# Reading substitutions in a minibinder against a DUF2442 protein

The target is the DUF2442 domain-containing protein from Hymenobacter sp. GOD-10R.

Target sequence: MASINRVEFTTTSVYIFLSGGSFWSCLLTAKPATFLYHATSAQRANWQLANKDTAVEWPDLGETLTMEQMK

Starting minibinder: GSILLKPRFNEPVDASDKAIVQRGLRRAKRLAERTIRKQPGLSDEQVREIVIRITIPVIERLVEKGEIEIPSVNIEVN

Co-folded model of the target and the binder:
């Protein structure tokens, strides 16, 4: 069963690290990650896992990124 | 077993961008294999972490240089 371990950022992208050694990367300029593009470093860093580790929430932004959106 | 880096593109992607990503992943695989050979006793999880840490800069360089314009991708590490 796949789940999210953690989130990291680069200059261009968000990286979602998944169980089993996989990761998903998405440009911050591309859906579904665009809500992170103008966020500050502190806002981006303030994330928490949700829904049995199948989603990431950013409380400061009021946004959620789900594994379904990572296809 | 050998390291497998398998991309899964989340949307239609140009054949040229796919080829560039595949080439980058082959380079990352070679670098990871060399690194792992120098460190006996690694668990499967430790190997996967090394592979990931070598792979991300390779992909980031491709994006930063404008060599690919792929919105998102899943990379499976086995």
């Amino acid at each position: 069963m796949a789940s999210i371990n953690r989130v990291e950022f680069t200059t261009t992208s968000v990286y979602i690290f998944l169980s089993g050694g996989s990761f998903w990367s998405c440009l911050l300029t591309a859906k579904p990650a665009t809500f992170l593009y103008h966020a500050t470093s502190a806002q981006r860093a303030n994330w928490q896992l949700a829904n049995k580790d199948t989603a990431v929430e950013w409380p400061d932004l009021g946004e959620t990124l789900t594994m379904e959106q990572m296809k | 077993g050998s390291i497998l880096l398998k991309p899964r593109f989340n949307e239609p992607v140009d054949a040229s961008d796919k080829a560039i990503v595949q080439r980058g992943l082959r380079r990352a695989k070679r670098l990871a294999e060399r690194t792992i050979r120098k460190q006996p006793g690694l668990s499967d999880e430790q190997v996967r972490e090394i592979v990931i840490r070598i792979t991300i800069p390779v992909i980031e360089r491709l994006v930063e240089k404008g060599e690919i314009e792929i919105p998102s991708v899943n990379i499976e590490v086995n």

All structures and binding outcomes here are computed predictions, and none has been measured.

## The second helix and the strand beside it

How do Glu64Ala and Val77Ile together compare with the starting design, the first incumbent? Predicted affinity is essentially unchanged, so neither is kept. In the binder's second strand, Ile77 retains the contact with target Gly21 and reaches target Phe23, but binder Ile52 loses that ring, so one contact may simply replace another. Ala64 gives up only a glancing contact with target Thr12.

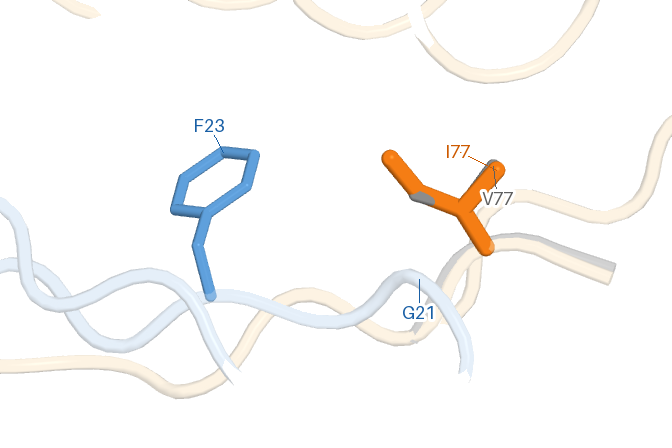
Val77Ile near target Gly21 and Phe23, with the old side chain gray, the new one orange and target residues blue. Each close-up shows one of several predicted models, with close polar atoms joined by dashes; only those that persist from model to model count as bonds in the text.

What follows from Ile56Met, Val63Ile, Ile75Val and Glu76Leu? Predicted affinity decreases sharply, and the incumbent stays. The binder adopts a different pose. Its helix residue 56 leaves target Tyr15, Phe17 and Phe23 for Thr10, while its strand residue 75 loses both packing and a backbone hydrogen bond with target Phe23. Leaving this aromatic patch probably costs hydrophobic burial, though no single substitution can be blamed.

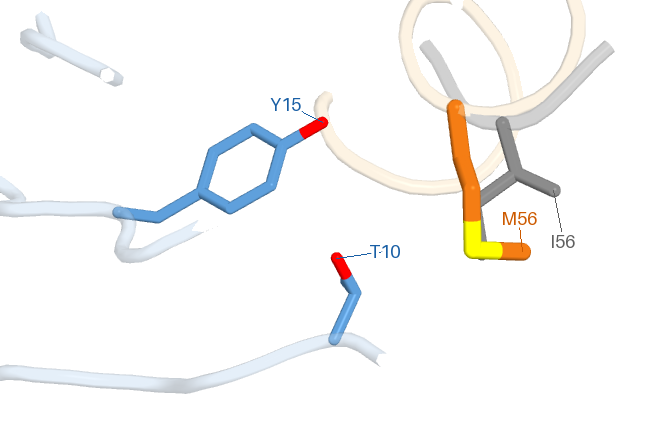
Ile56Met near target Thr10 and Tyr15, with the old binder laid onto the new pose.

How does Glu49Tyr, in the second helix, fare alone? It scores below the incumbent and is dropped. Glu49 forms a salt bridge with target Arg6, whereas tyrosine finds no lasting partner. Binder Val77 gains a backbone hydrogen bond to target Gly21, but the balance is still unfavorable. The cost could come from accommodating a bulky ring and need not reflect the lost charge.

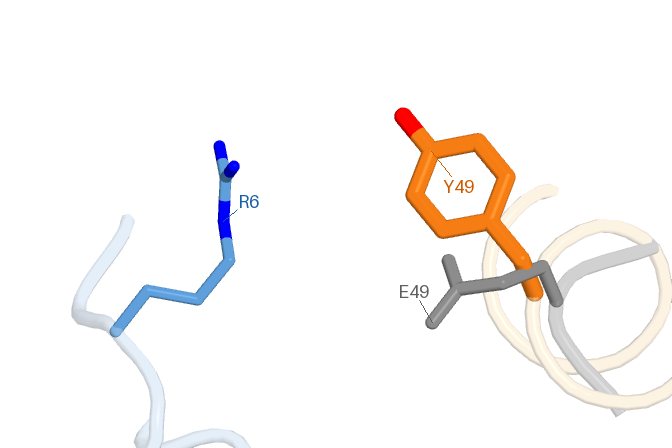
Glu49Tyr beside target Arg6.

What happens with Glu60Asp and Val63Pro in the same helix? The variant scores far below the incumbent and is discarded. Originally, binder Glu60 hydrogen-bonds to target Thr10, Thr12 and Tyr15, and binder Val63 rests against that same Thr12. The variant cannot be placed reliably, so its contacts are unknown. Proline lacks the backbone hydrogen that a helix uses for bonding, which makes distortion a plausible cause.

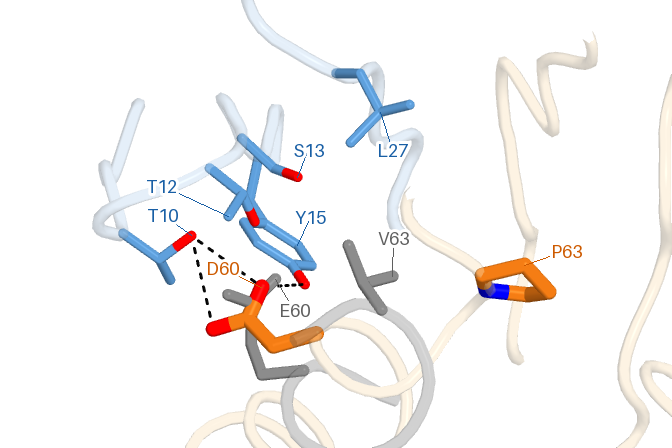
Glu60Asp and Val63Pro with target Thr10, Thr12, Tyr15 and Leu27.

Where does pairing Val63Ile with Asn74Thr lead? Predicted affinity increases, and this variant becomes the incumbent. The longer Ile63 keeps its contact with target Thr12 and extends to target Leu27. On the binder's strand, Asn74 lies against target Trp24 and hydrogen-bonds to the backbone of target Met70, whereas Thr74 only grazes them. Added hydrophobic packing may outweigh that loss, but the two effects are not separated.

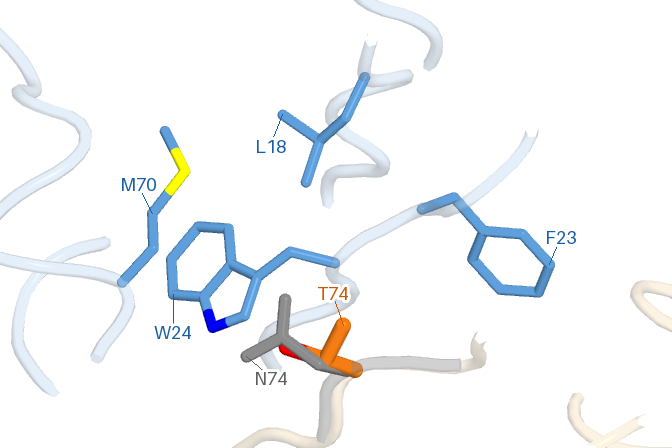
Asn74Thr among target Leu18, Phe23, Trp24 and Met70.

What is the combined effect of Glu60Asp, Ile63Phe, Ser72Ala and Glu76Lys? The variant scores about level with the incumbent, which stays. Asp60 preserves the hydrogen bonds to target Thr10, Thr12 and Tyr15, suggesting that a shorter carboxylate can serve. Phe63 trades target Thr12 for Ser25 while keeping Leu27, and binder positions 72 and 76 change little in their contacts. Gains and losses elsewhere may cancel.

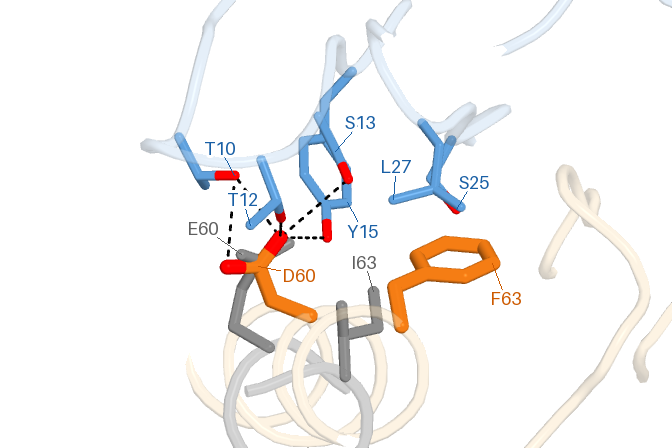
Glu60Asp and Ile63Phe with target Thr10, Thr12, Tyr15, Ser25 and Leu27.

How does the design respond to Glu49Ala with Ile59Met? Predicted affinity holds steady, and neither is carried forward. Ala49 cannot form the salt bridge to target Arg6, and binder residue 59 exchanges packing against target Phe23 for a faint contact with Tyr15. Neither original interaction appears essential in this setting.

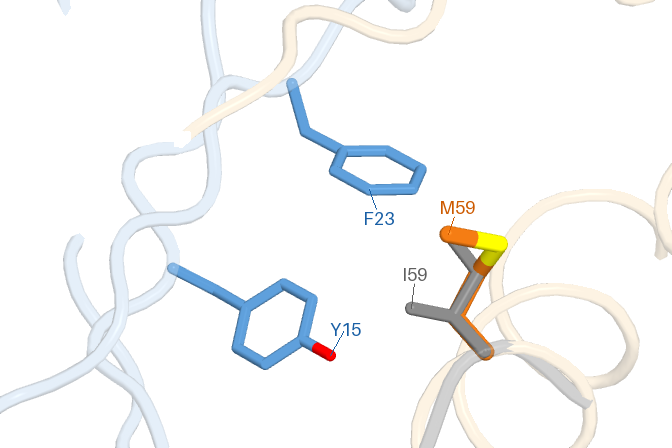
Ile59Met near target Tyr15 and Phe23.

What does the charge reversal Arg53Asp do? It leaves predicted affinity about the same and is not adopted. This helix position lies near target Arg6 and Glu8, but neither the incumbent's arginine nor the new aspartate engages them consistently. Being near charged residues does not guarantee that a charge matters.

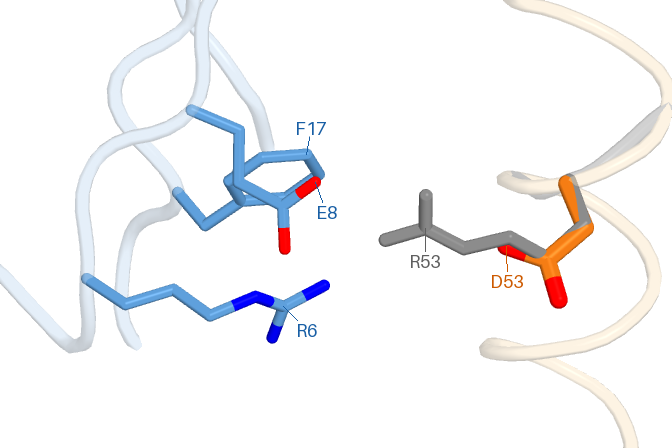
Arg53Asp with target Arg6, Glu8 and Phe17.

What comes of Arg8Asn, in the first strand, together with Ile59Thr? Predicted affinity decreases steeply, so the incumbent remains. Beforehand, binder Arg8 brushes target Met70 and Lys71, and binder Ile59 leans on target Phe23. Afterward, no dependable pose emerges. Threonine is more polar and less suited to helices than isoleucine and might unsettle the fold, but the substitution at position 8 could also be responsible.

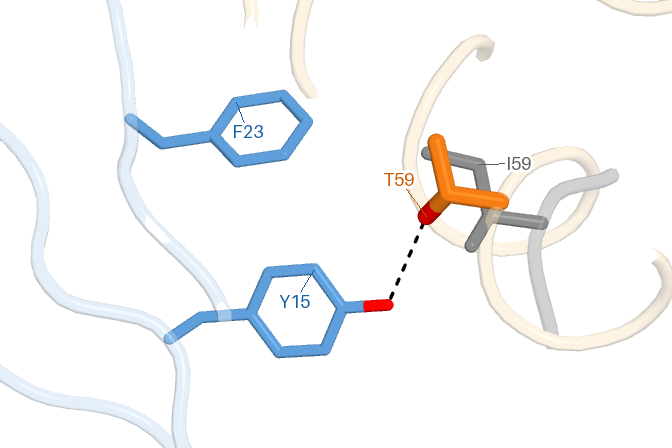
Ile59Thr near target Tyr15 and Phe23.

## The pairing strand, its loop and the supporting helices

How does Val73Met, in the second strand, compare? It scores above the incumbent and takes its place. Both residues make the same backbone hydrogen bond with target Ser25, the kind that pairs neighboring strands. Methionine earns the credit because it is the only substitution, although the contacts do not explain its advantage.

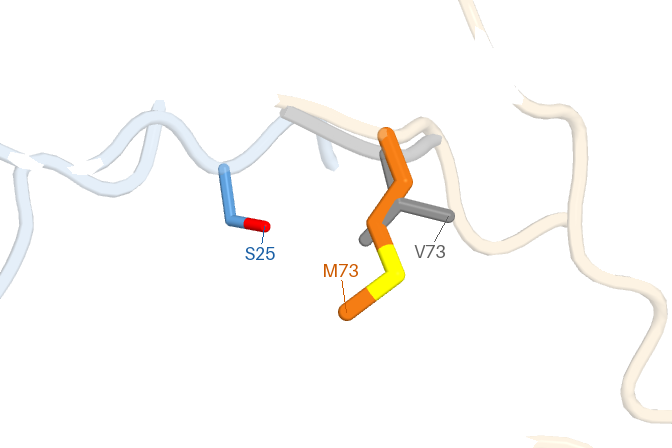
Val73Met beside target Ser25.

What about Arg27Leu in the first helix? Predicted affinity barely moves, and arginine is retained. Neither side chain has a stable contact with the target, which probably explains why exchanging a charge for a hydrophobic group matters so little here.

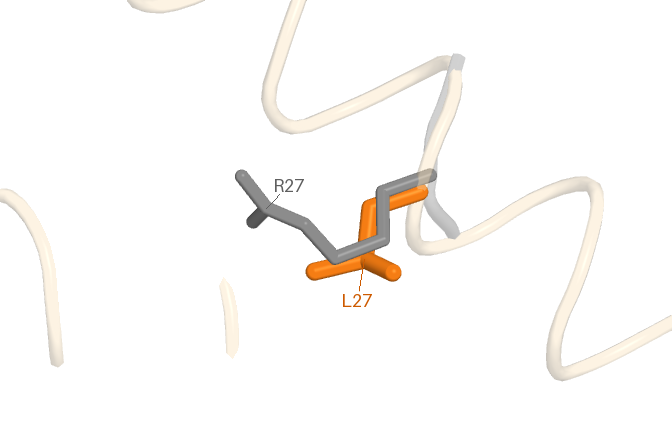
Arg27Leu, with no target residue close enough to be drawn.

How do Ile36Val, Val51Ala, Ile70Lys and Met73Val perform together? The variant scores far below the incumbent and is set aside. Binder positions 36 and 51 remain off the interface, loop residue 70 still skims target Leu27, and Val73 keeps the backbone bond to target Ser25. These contacts do not account for the drop. Undoing the favorable methionine likely contributes, and smaller helix side chains may loosen the binder's own packing.

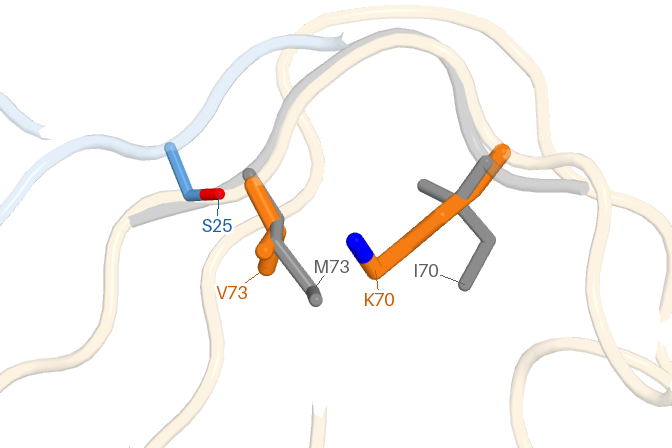
Met73Val and Ile70Lys with target Ser25.

What results from Glu11Pro, Pro57Ala, Ile70Val and Ser72Ala? Predicted affinity increases, and all four enter the incumbent. Ala72 sits against target Trp24 and Cys26 as serine does, Val70 stays at the fringe of target Leu27, and binder positions 11 and 57 make no lasting target contact. Binder Thr55 gains packing against target Phe23, while binder Asn10 shifts its hydrogen bond from the backbone of target Met70 to that of Lys71. Removing a helical proline may help, as may a less polar residue 72, but neither is isolated.

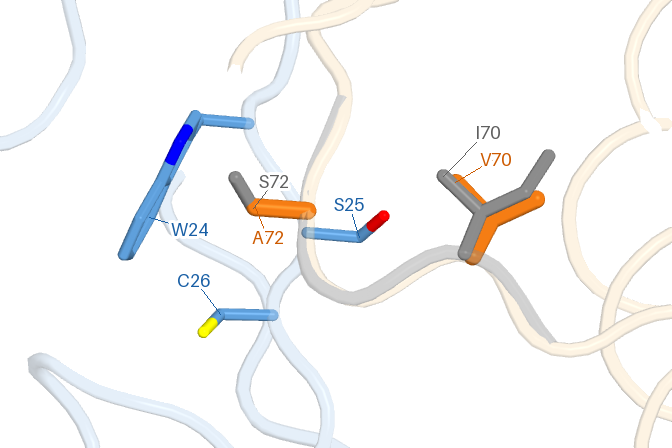
Ser72Ala and Ile70Val with target Trp24, Ser25 and Cys26.

## The aromatic patch and the strand edge

How does the set Ile52Phe, Ile63Ser, Ala72Val and Val77Leu fare? Predicted affinity decreases greatly, and the incumbent stands. Phe52 adds contacts with target Gly21 and Ser22, Val72 keeps its partners, and Leu77 replaces its packing with a backbone bond to target Gly21. However, Ser63 no longer reaches target Leu27, and binder Pro71 loses its backbone bond to that residue. Crowding at one end of the interface and lost hydrophobic cover at the other could both contribute.

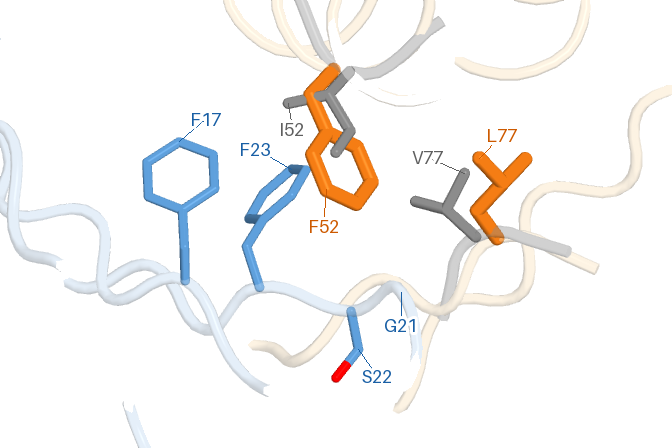
Ile52Phe and Val77Leu with target Phe17, Gly21, Ser22 and Phe23.

What does Ile56Val do by itself? It scores on a par with the incumbent, so isoleucine stays. Valine is a carbon smaller but still nestles against target Tyr15, Phe17 and Phe23. Either branched hydrophobic side chain seems sufficient to cover these rings from the helix.

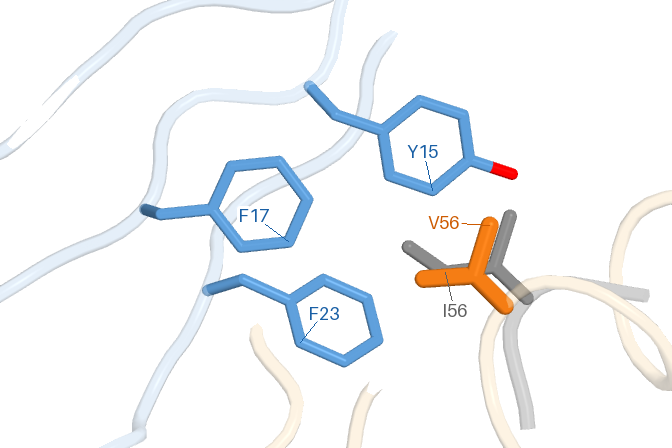
Ile56Val against target Tyr15, Phe17 and Phe23.

Where do Ile63Leu, Pro71Trp, Ile75Ser and Val77Ile leave the design? It scores far below the incumbent, and none is kept. Trp71 and Ser75 preserve the backbone bonds to target Leu27 and Phe23, respectively, but Leu63 loses target Thr12, and binder residues 59 and 77 lose target Phe23. Ser75 still meets that ring, though a small polar group probably covers it poorly. Replacing proline may also loosen the loop, and the causes cannot be separated.

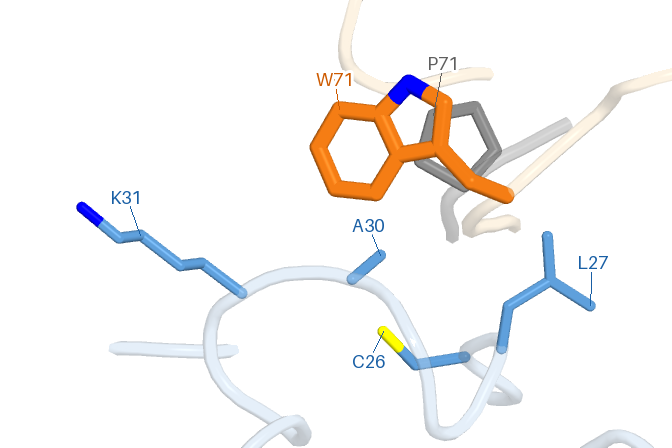
Pro71Trp near target Cys26, Leu27, Ala30 and Lys31.

What happens when Glu49Ala accompanies Ile75Val? Predicted affinity is about unchanged, and the incumbent continues. Val75 maintains both the backbone bond and the packing with target Phe23, so a smaller hydrophobic residue appears adequate. The salt bridge to target Arg6 again disappears without an evident penalty.

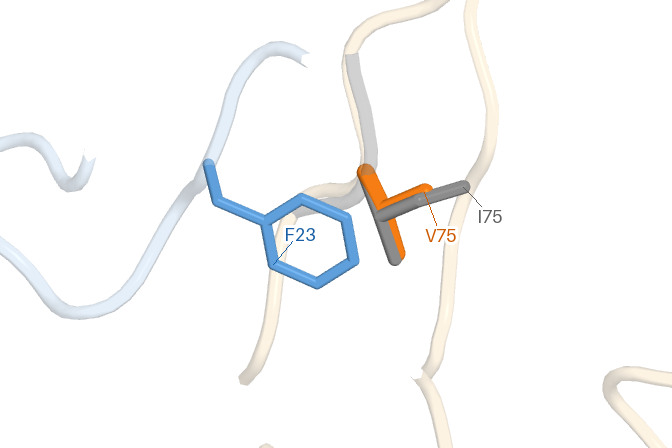
Ile75Val beside target Phe23.

How do the reversions Ala72Ser and Met73Val compare? Predicted affinity decreases, so alanine and methionine remain. Binder residue 72 still lies against target Trp24 and Cys26, and residue 73 still bonds to target Ser25, leaving no explanation in the contacts. The result agrees with the earlier gain from Met73 but does not establish a separate role for Ala72.

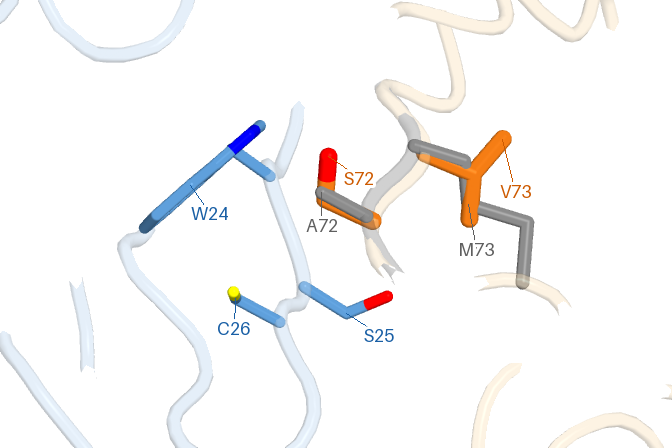
Ala72Ser and Met73Val with target Trp24, Ser25 and Cys26.

What is the effect of Val70Phe and Pro71Lys in the loop? The variant scores far below the incumbent and is rejected. Phe70 only brushes target Ser25 and Leu27, while the binder's new lysine keeps the backbone bond to target Leu27 and adds contact with target Ala30. No lost contact explains the fall. Proline may hold the loop in shape for strand pairing, or phenylalanine may fit poorly.

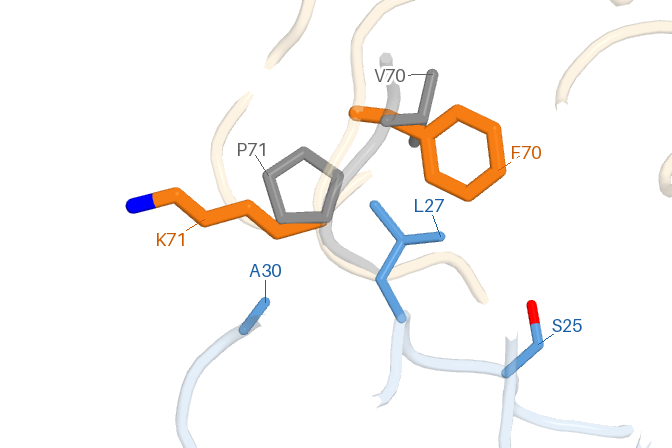
Pro71Lys and Val70Phe with target Ser25, Leu27 and Ala30.

## The whole interface

The best design carries Glu11Pro, Pro57Ala, Val63Ile, Ile70Val, Ser72Ala, Val73Met and Asn74Thr. Its predicted affinity is far above that of the start, and its interface is modelled with confidence.

Final sequence: GSILLKPRFNPPVDASDKAIVQRGLRRAKRLAERTIRKQPGLSDEQVREIVIRITIAVIERLIEKGEIEVPAMTIEVN

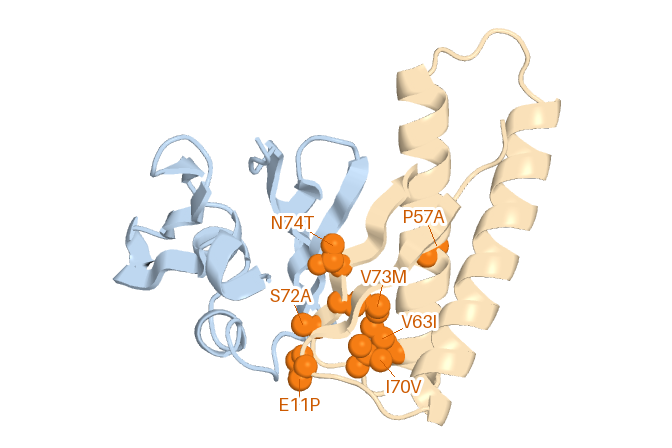
The final complex, with the target pale blue, the binder pale orange and side chains that differ from the start as orange spheres.

The predictions favor a binder whose backbone at positions 71, 73 and 75 pairs with target Leu27, Ser25 and Phe23. Side chains matter even when those bonds persist. Methionine is preferred to valine at 73, isoleucine or valine can serve at 75, and proline is the safest choice at 71. A small residue at binder position 72 fits against target Trp24 and Cys26.

They also favor hydrophobic cover for target Tyr15, Phe17 and Phe23, supplied by binder Ile52, isoleucine or valine at 56, and the nearby Thr55, Ile59 and Val77. A carboxylate at binder position 60 meets the hydroxyls of target Thr10, Thr12 and Tyr15, while binder Ile63 spans target Thr12 and Leu27. Charges at binder positions 27 and 53 matter little, and the salt bridge from 49 appears dispensable.

Tyrosine at binder position 49 is disfavored on its own. The other warnings come from combined substitutions and are less certain: proline within the contact helix, small polar residues at 59, 63 or 75, and bulky or charged replacements at loop positions 70 and 71.